# Refining a minibinder against a Cellulomonas DUF6318 domain-containing protein

Target, a DUF6318 domain-containing protein from Cellulomonas (possibly one domain of it): MTSGPDQDVTVAPTPPAALDGPATADNAMLVGKYFIQLIPYVIATGETAQWDALSGPDCKFCASARELGLEVATEGQRVTGGAIDVGFGHASEAEEEGVFSASIDYVEHPSQRIAADGTVLKDYPEATTARAHLELRWAEGSWKILGASSDDLGSA

Starting 66-residue minibinder: MSMEEIWNEYIEMYKKYFKNNKKSKIKLLFFYYYPKLEELYLEGDDEEEMKELFEEFLEELEELIK

Computed backbone of the complex, before any changes:
Amino acid sequence: MTSGPDQDVTVAPTPPAALDGPATADNAMLVGKYFIQLIPYVIATGETAQWDALSGPDCKFCASARELGLEVATEGQRVTGGAIDVGFGHASEAEEEGVFSASIDYVEHPSQRIAADGTVLKDYPEATTARAHLELRWAEGSWKILGASSDDLGSA
Amino acid sequence: MSMEEIWNEYIEMYKKYFKNNKKSKIKLLFFYYYPKLEELYLEGDDEEEMKELFEEFLEELEELIK
């Protein structure tokens, strides 16, 4: 298992067995971790297939991250760094059947987004720790992310 | 220590640190080892590697809290 700031974000994270169910809180948490790990991959590569498979139709976070990944790819930009390591996660059943709420700690390592001409467009020089909050639904044999937000836990 | 005991102790230390410690290097250390130890625990077949990795973690943690 790889970890740390030097991970290659252009390598897709391994899909977990939890993607195939059953619909349990533990599997929701594992799918949530996988979805968070997909973020730097989508932004760095513009490869949206697995992201789209998990993105719920009304998930604004999902649409925003997707849009950024496509912008990077289509405008000839590149990303350095930005690897994510996930830590403690927990999920519980929500009131609606088949819906789960997950809370997942993670660190996002330093990163830059660079234009085609070499201009630094964004510079995030410090690792940041955060807690992601996800809602997930299992329906019709698959998971969908219904929404996501993040609480800043401070600079690392 | 068994794999279960190692994992439980690591998790308890992890939870304690996010309540009681603001040092960024310690947080980074926990995030570095978390996926590595979790994978070994879930696979369940390399107790010796898990022990060695946990000992490395403890040594690095001790240096940071010195």

The target site consisted mainly of strands: Asp85 to Gly89, Asp105 to Val107, Ala127 to Thr129, Arg131, and Leu153 to Ala156. Lys33 lay in a helix and His109 in a loop.

All structures and changes in binding described here were computed, not measured. Each variant was made from and compared with the baseline, the best design up to that point. The starting binder, the first baseline, could not be placed on the target with confidence.

## p.Tyr14Lys and p.Lys27Gln

Predicted binding was reduced. The binder exchanged an aromatic ring for a positive charge in helix 1 and lost a charge in helix 2. Neither design had a reliable pose, so contacts could not explain the difference.

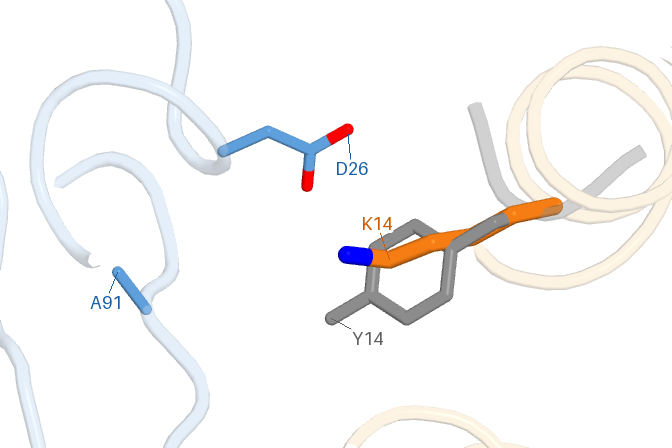
The p.Tyr14Lys replacement near target Asp26 and Ala91, with the old binder laid onto the new pose, the old side chain gray, the new one orange and target residues blue. These views use one predicted model apiece and draw its polar contacts as dashes; the text follows the consensus of the predictions, so the two can differ.

## p.Tyr14His, p.Tyr32Arg and p.Lys36Gln

This variant was predicted to bind more weakly. Two binder tyrosines became more polar residues and helix 2 lost a lysine, but the binder's placement stayed uncertain.

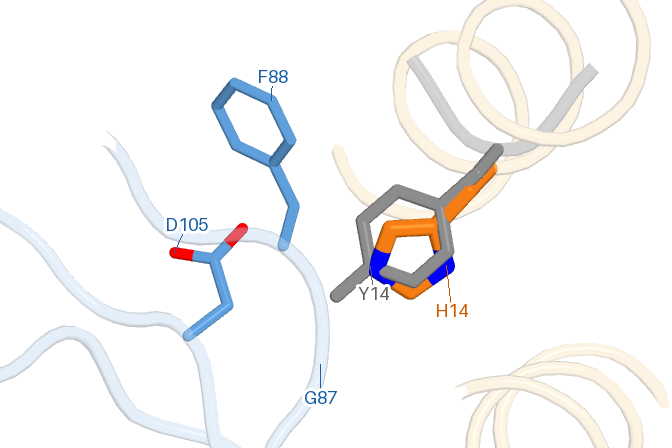
The p.Tyr14His replacement with target Gly87, Phe88 and Asp105.

## p.Leu28Val and p.Glu39Asp

The pair was computed to be unfavorable. Both replacements shortened side chains in binder helix 2 and introduced residues less suited to helices, though no dependable pose emerged to show whether that mattered.

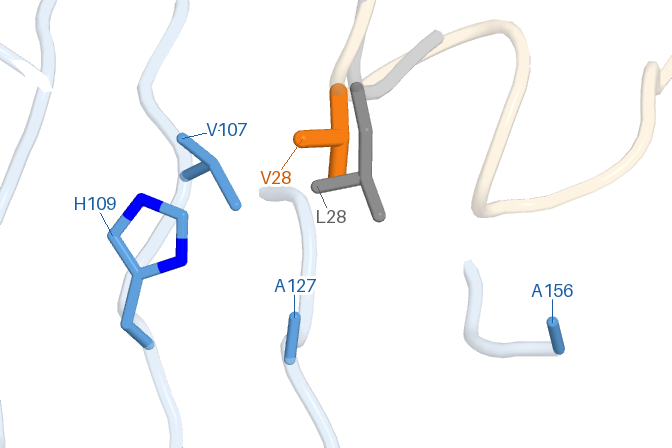
The p.Leu28Val replacement with target Val107, His109, Ala127 and Ala156.

## p.Tyr14Phe, p.Lys27Trp and p.Lys36Ala

These replacements were predicted to be damaging. Removing a hydroxyl and two charges made the binder more hydrophobic without settling it on the target.

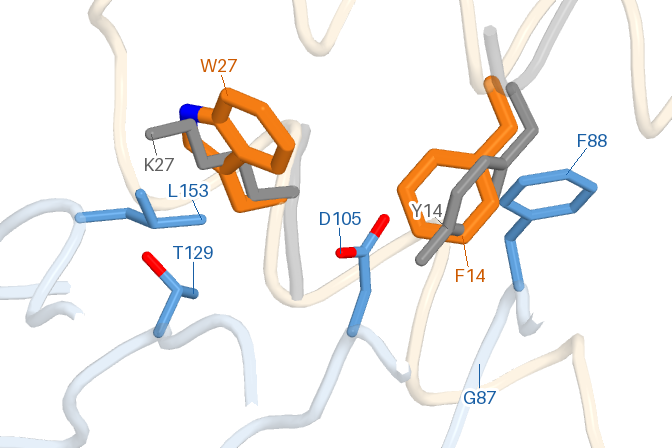
The p.Tyr14Phe and p.Lys27Trp replacements with target Phe88, Asp105, Thr129 and Leu153.

## p.Lys27Tyr and p.Leu28Glu

Weaker binding was predicted. An aromatic ring and an acid now sat side by side in binder helix 2, and there was still no trustworthy interface to interpret.

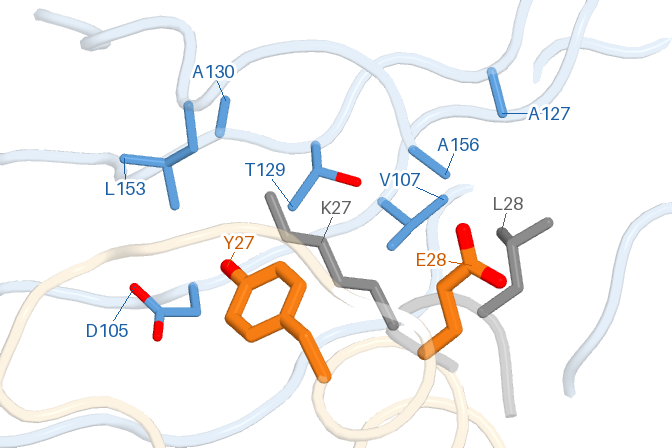
The p.Lys27Tyr and p.Leu28Glu replacements with target Val107, Ala127, Thr129 and Leu153.

## p.Tyr14Trp and p.Lys16Tyr

Predicted binding was greatly improved, and this variant became the baseline. A confident pose appeared, in which binder Trp14 lay against target Gly87, Phe88 and Asp105 and hydrogen-bonded to Asp105. Binder Tyr16, also in helix 1, made no lasting contact.

Glycine leaves a strand's backbone exposed to a broad ring, and tryptophan's ring NH can donate a hydrogen bond to aspartate. Trp14 was therefore the likelier contributor, although it was not tested alone.

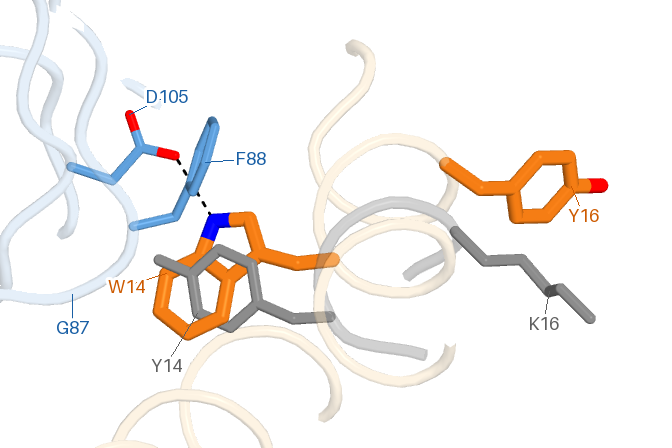
The p.Tyr14Trp and p.Lys16Tyr replacements with target Gly87, Phe88 and Asp105.

## p.Ile11Met, p.Lys27Gln and p.Phe31Trp

The variant was predicted to bind much more weakly, and its pose became uncertain. In the baseline, binder Ile11 touched target Phe88, while binder Lys27 rested on target Thr129 and hydrogen-bonded to the Leu153 backbone. Binder Phe31 covered target Val86, Gly87, Asp105 to Val107, and Thr129. A larger ring may not have fitted there, but all three contact points changed together.

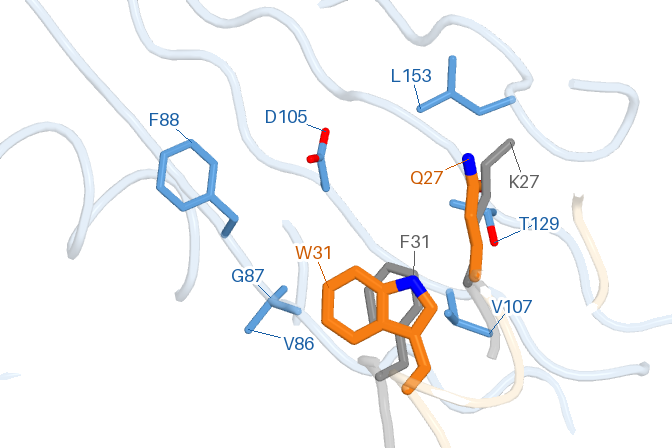
The p.Phe31Trp and p.Lys27Gln replacements with target Val86, Gly87, Val107, Thr129 and Leu153.

## p.Trp14Asn and p.Phe31Leu

This combination was computed to be strongly unfavorable, with no reliable pose. Both binder rings that had covered target Gly87 and Asp105 gave way to smaller side chains, probably leaving too little surface against the strands.

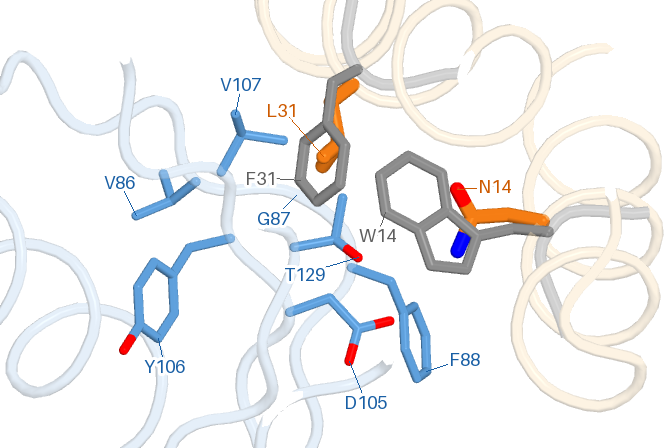
The p.Trp14Asn and p.Phe31Leu replacements with target Gly87, Phe88, Asp105 and Val107.

## p.Lys15Leu, p.Phe31Arg and p.Pro35Glu

Predicted binding was sharply reduced, and the binder again lacked a definite placement. Binder Lys15 had leaned on target Phe88, whereas binder Pro35 had only grazed target Ser3. Putting a charge in Phe31's partly hydrophobic patch was one plausible cause.

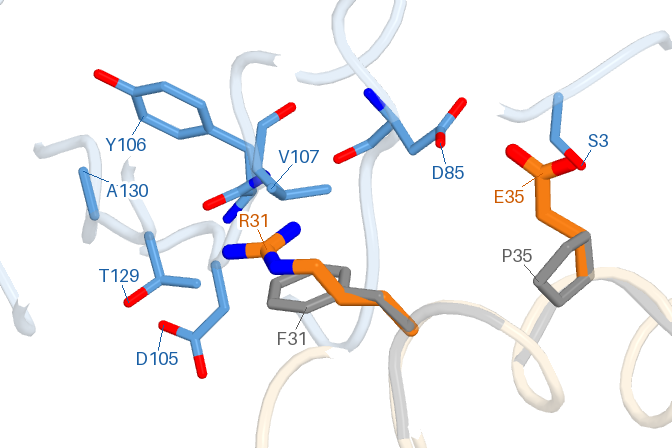
The p.Phe31Arg and p.Pro35Glu replacements, with the variant laid onto the baseline pose, near target Ser3, Asp85, Asp105 and Val107.

## p.Phe18Ile, p.Lys19Ser and p.Ser24Met

These replacements were predicted to be highly advantageous and were carried forward. In binder helix 2, Ser24 had touched target Ala156 and hydrogen-bonded to the Ser155 backbone. Met24 gave up that bond but spanned target Ala127, Thr128, Thr129, Ser155 and Ala156. In binder helix 1, Ile18 retained the contact with target Asp105, and Ser19 brushed target Leu153, where Lys19 had made no steady contact.

Binder Asn20 gained packing on target Leu153 and a hydrogen bond to the Gly154 backbone, and binder Lys27 gained one to target Thr129. Binder Leu28 and Phe31 lost target Ala156 and Thr129, respectively. Methionine's flexible reach across small residues offered a likely, though unisolated, explanation for the gain.

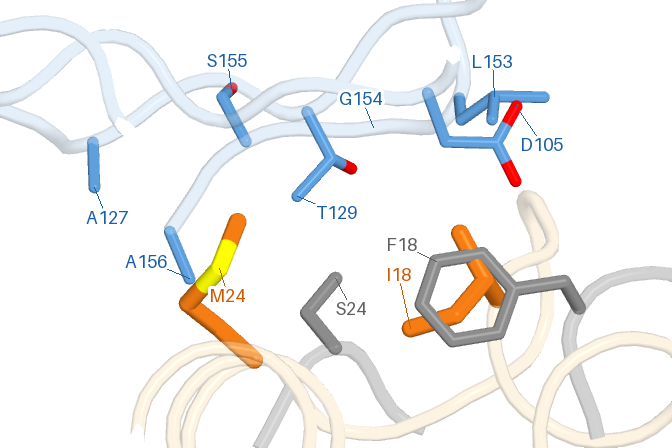
The p.Ser24Met and p.Phe18Ile replacements with target Asp105, Ala127, Thr129, Ser155 and Ala156.

## p.Trp14Tyr, p.Met24Ser and p.Leu28Glu

Much weaker binding was predicted. Binder Tyr14 kept a hydrogen bond to target Asp105 and added one to the Phe88 backbone, but no longer covered Gly87. Binder Ser24 held none of methionine's contacts. Binder Glu28 met target Ala127, whereas Leu28 had skimmed Val107 and His109. Binder Ile11, Ile18 and Asn20 also lost packing, suggesting that new contacts, including those of binder Tyr32 with target Ser3, could not replace the lost coverage.

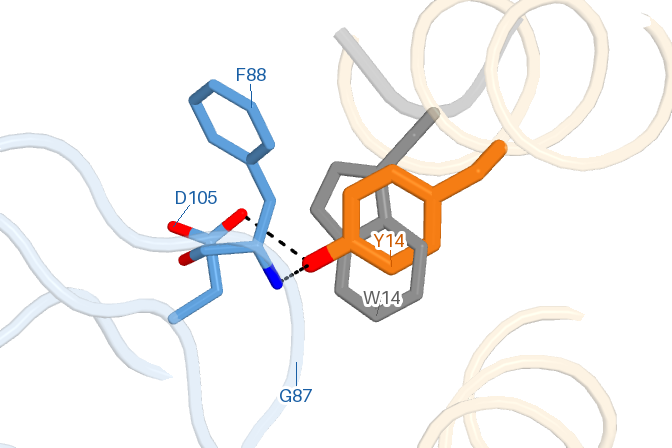
The p.Trp14Tyr replacement with target Gly87, Phe88 and Asp105.

## p.Ile18Trp and p.Tyr34Asn

The pair was predicted to be severely damaging and left no confident pose. Binder Tyr34, in helix 2, had hydrogen-bonded to target Lys33 and covered Gly87 and Phe88, a span probably beyond asparagine. Binder Trp18 may also have crowded target Asp105, where isoleucine had rested.

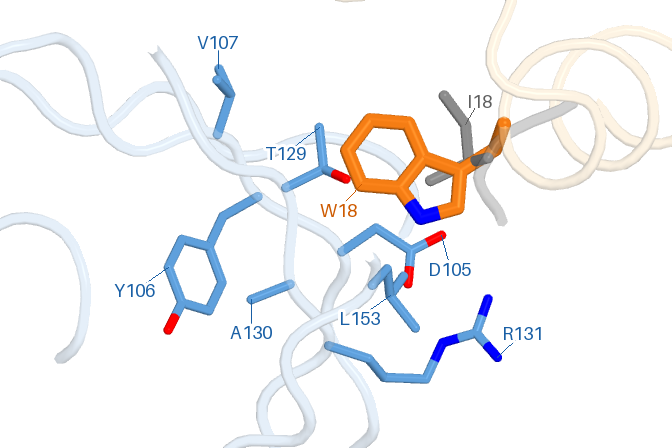
The p.Ile18Trp replacement with target Asp105, Thr129, Arg131 and Leu153.

## p.Asn20Ile, p.Lys27Ser and p.Tyr34Ile

Predicted binding was greatly reduced. Binder Ile20 lost asparagine's contacts with target Leu153 and Gly154. Binder Ser27 hardly reached target Thr129 and made neither of lysine's hydrogen bonds. Binder Ile34 still touched target Gly87 and Phe88 but could not hydrogen-bond to Lys33. A new salt bridge from binder Glu38 to that lysine apparently failed to offset these losses.

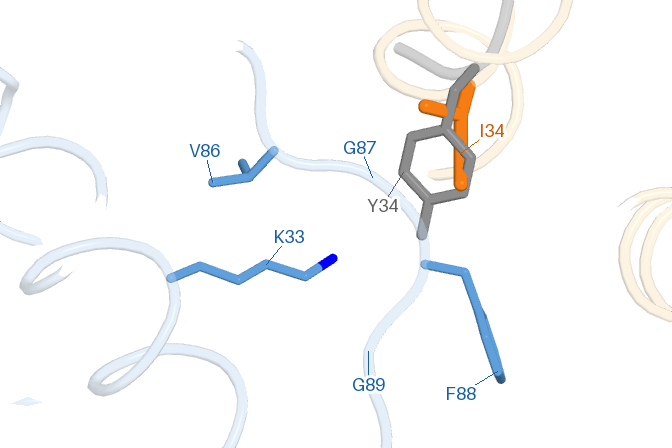
The p.Tyr34Ile replacement with target Lys33, Gly87 and Phe88.

## p.Ile11His and p.Tyr32Pro

These replacements were predicted to be tolerated, with binding essentially unchanged, so the baseline stayed. Binder His11 rested on target Phe88 as isoleucine had. Binder Pro32 grazed target Ser3, where tyrosine had made no stable contact. Binder Trp7 and Tyr10 reached target Phe88 and binder Ser19 bonded to target Arg131, perhaps balancing packing lost by binder Lys15, Ile18 and Asn20.

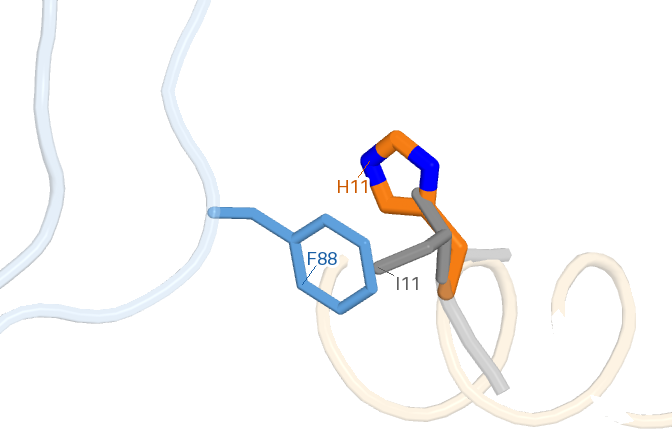
The p.Ile11His replacement with target Phe88.

## p.Trp14Tyr, p.Lys15Tyr and p.Lys27Tyr

The three tyrosines were computed to be very unfavorable, and the pose became unreliable. They replaced binder residues that had packed around target Phe88 and hydrogen-bonded to Asp105, Thr129 and Leu153. Rigid rings may have been poor substitutes for flexible lysines, but the cost could not be separated from that of losing Trp14.

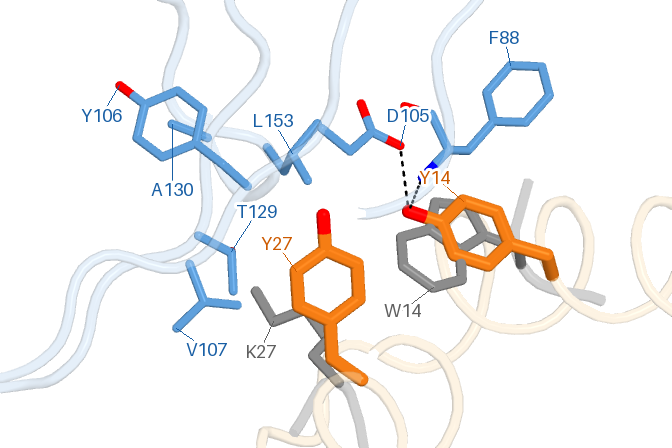
The p.Trp14Tyr and p.Lys27Tyr replacements with target Phe88, Asp105, Thr129 and Leu153.

## p.Asn21Ser, p.Tyr32Met and p.Lys36Ala

This variant was predicted to bind more tightly and became the baseline. None of these binder positions, 21 in a loop and 32 and 36 in helix 2, touched the target consistently before or after, so the effect was presumably indirect. Binder Ser19 gained a hydrogen bond to target Arg131, binder Leu28 settled on target Val107, and binder Glu38 formed a salt bridge with target Lys33. Binder Ile18 and Asn20 lost their contacts.

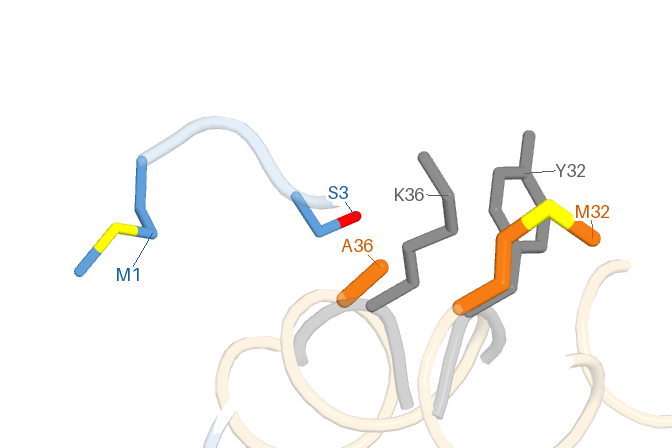
The p.Tyr32Met and p.Lys36Ala replacements with target Met1 and Ser3.

## p.Ile11Met and p.Phe31Met

A large reduction in binding was predicted, with no dependable pose. Binder Ile11 had touched target Phe88, and binder Phe31 had bridged target Asp85 to Gly87 and Asp105 to Val107. Since position 11 had accepted histidine, losing the flat ring at 31 seemed the likelier cause, though neither methionine was tested alone.

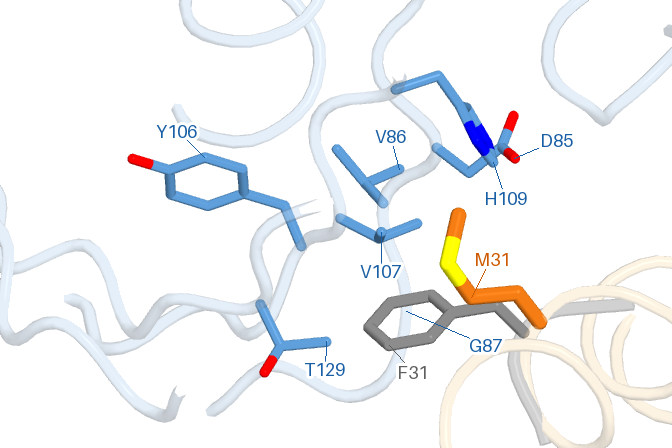
The p.Phe31Met replacement, with the variant laid onto the baseline pose, near target Asp85, Val86, Gly87, Tyr106 and Val107.

## The resulting design

The best design carried p.Tyr14Trp, p.Lys16Tyr, p.Phe18Ile, p.Lys19Ser, p.Asn21Ser, p.Ser24Met, p.Tyr32Met and p.Lys36Ala. It had a confident interface and was predicted to bind far more tightly than the starting binder.

Its sequence: MSMEEIWNEYIEMWKYYISNSKKMKIKLLFFMYYPALEELYLEGDDEEEMKELFEEFLEELEELIK

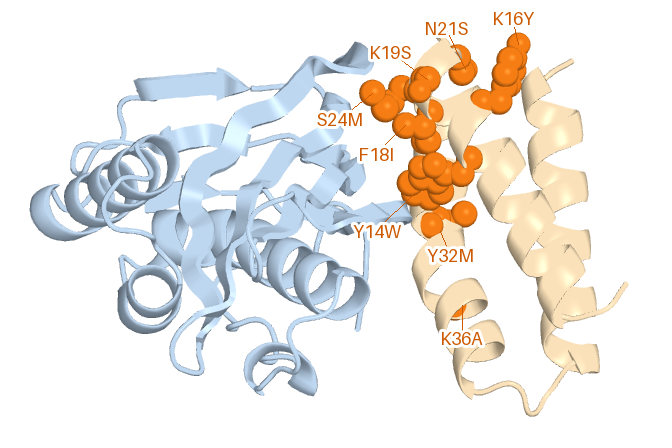
The whole final complex, with the target pale blue, the binder pale orange and side chains that differ from the start as orange spheres.

## What the predictions favored for this target

The predictions favored aromatic coverage around target Gly87, supplied by binder Trp14, Phe31 and Tyr34. Trp14 and Tyr34 also offered hydrogen bonds to target Asp105 and Lys33. Further along the site, they favored a long hydrophobic side chain at binder position 24, over target Ala127 to Thr129, Ser155 and Ala156. They also favored lysine at 27, reaching target Thr129 and the Leu153 backbone.

Supporting contacts came from binder positions 11 and 15 on target Phe88, Leu28 on target Val107, Ser19 with target Arg131, and Glu38 with target Lys33. Binder positions 11 and 32 allowed some variation.

The changes to avoid were replacing binder Phe31, Lys27 or Tyr34 and shrinking Trp14 or Met24. Every variant that did so had reduced predicted binding, although each carried other replacements too, so these preferences remained inferences.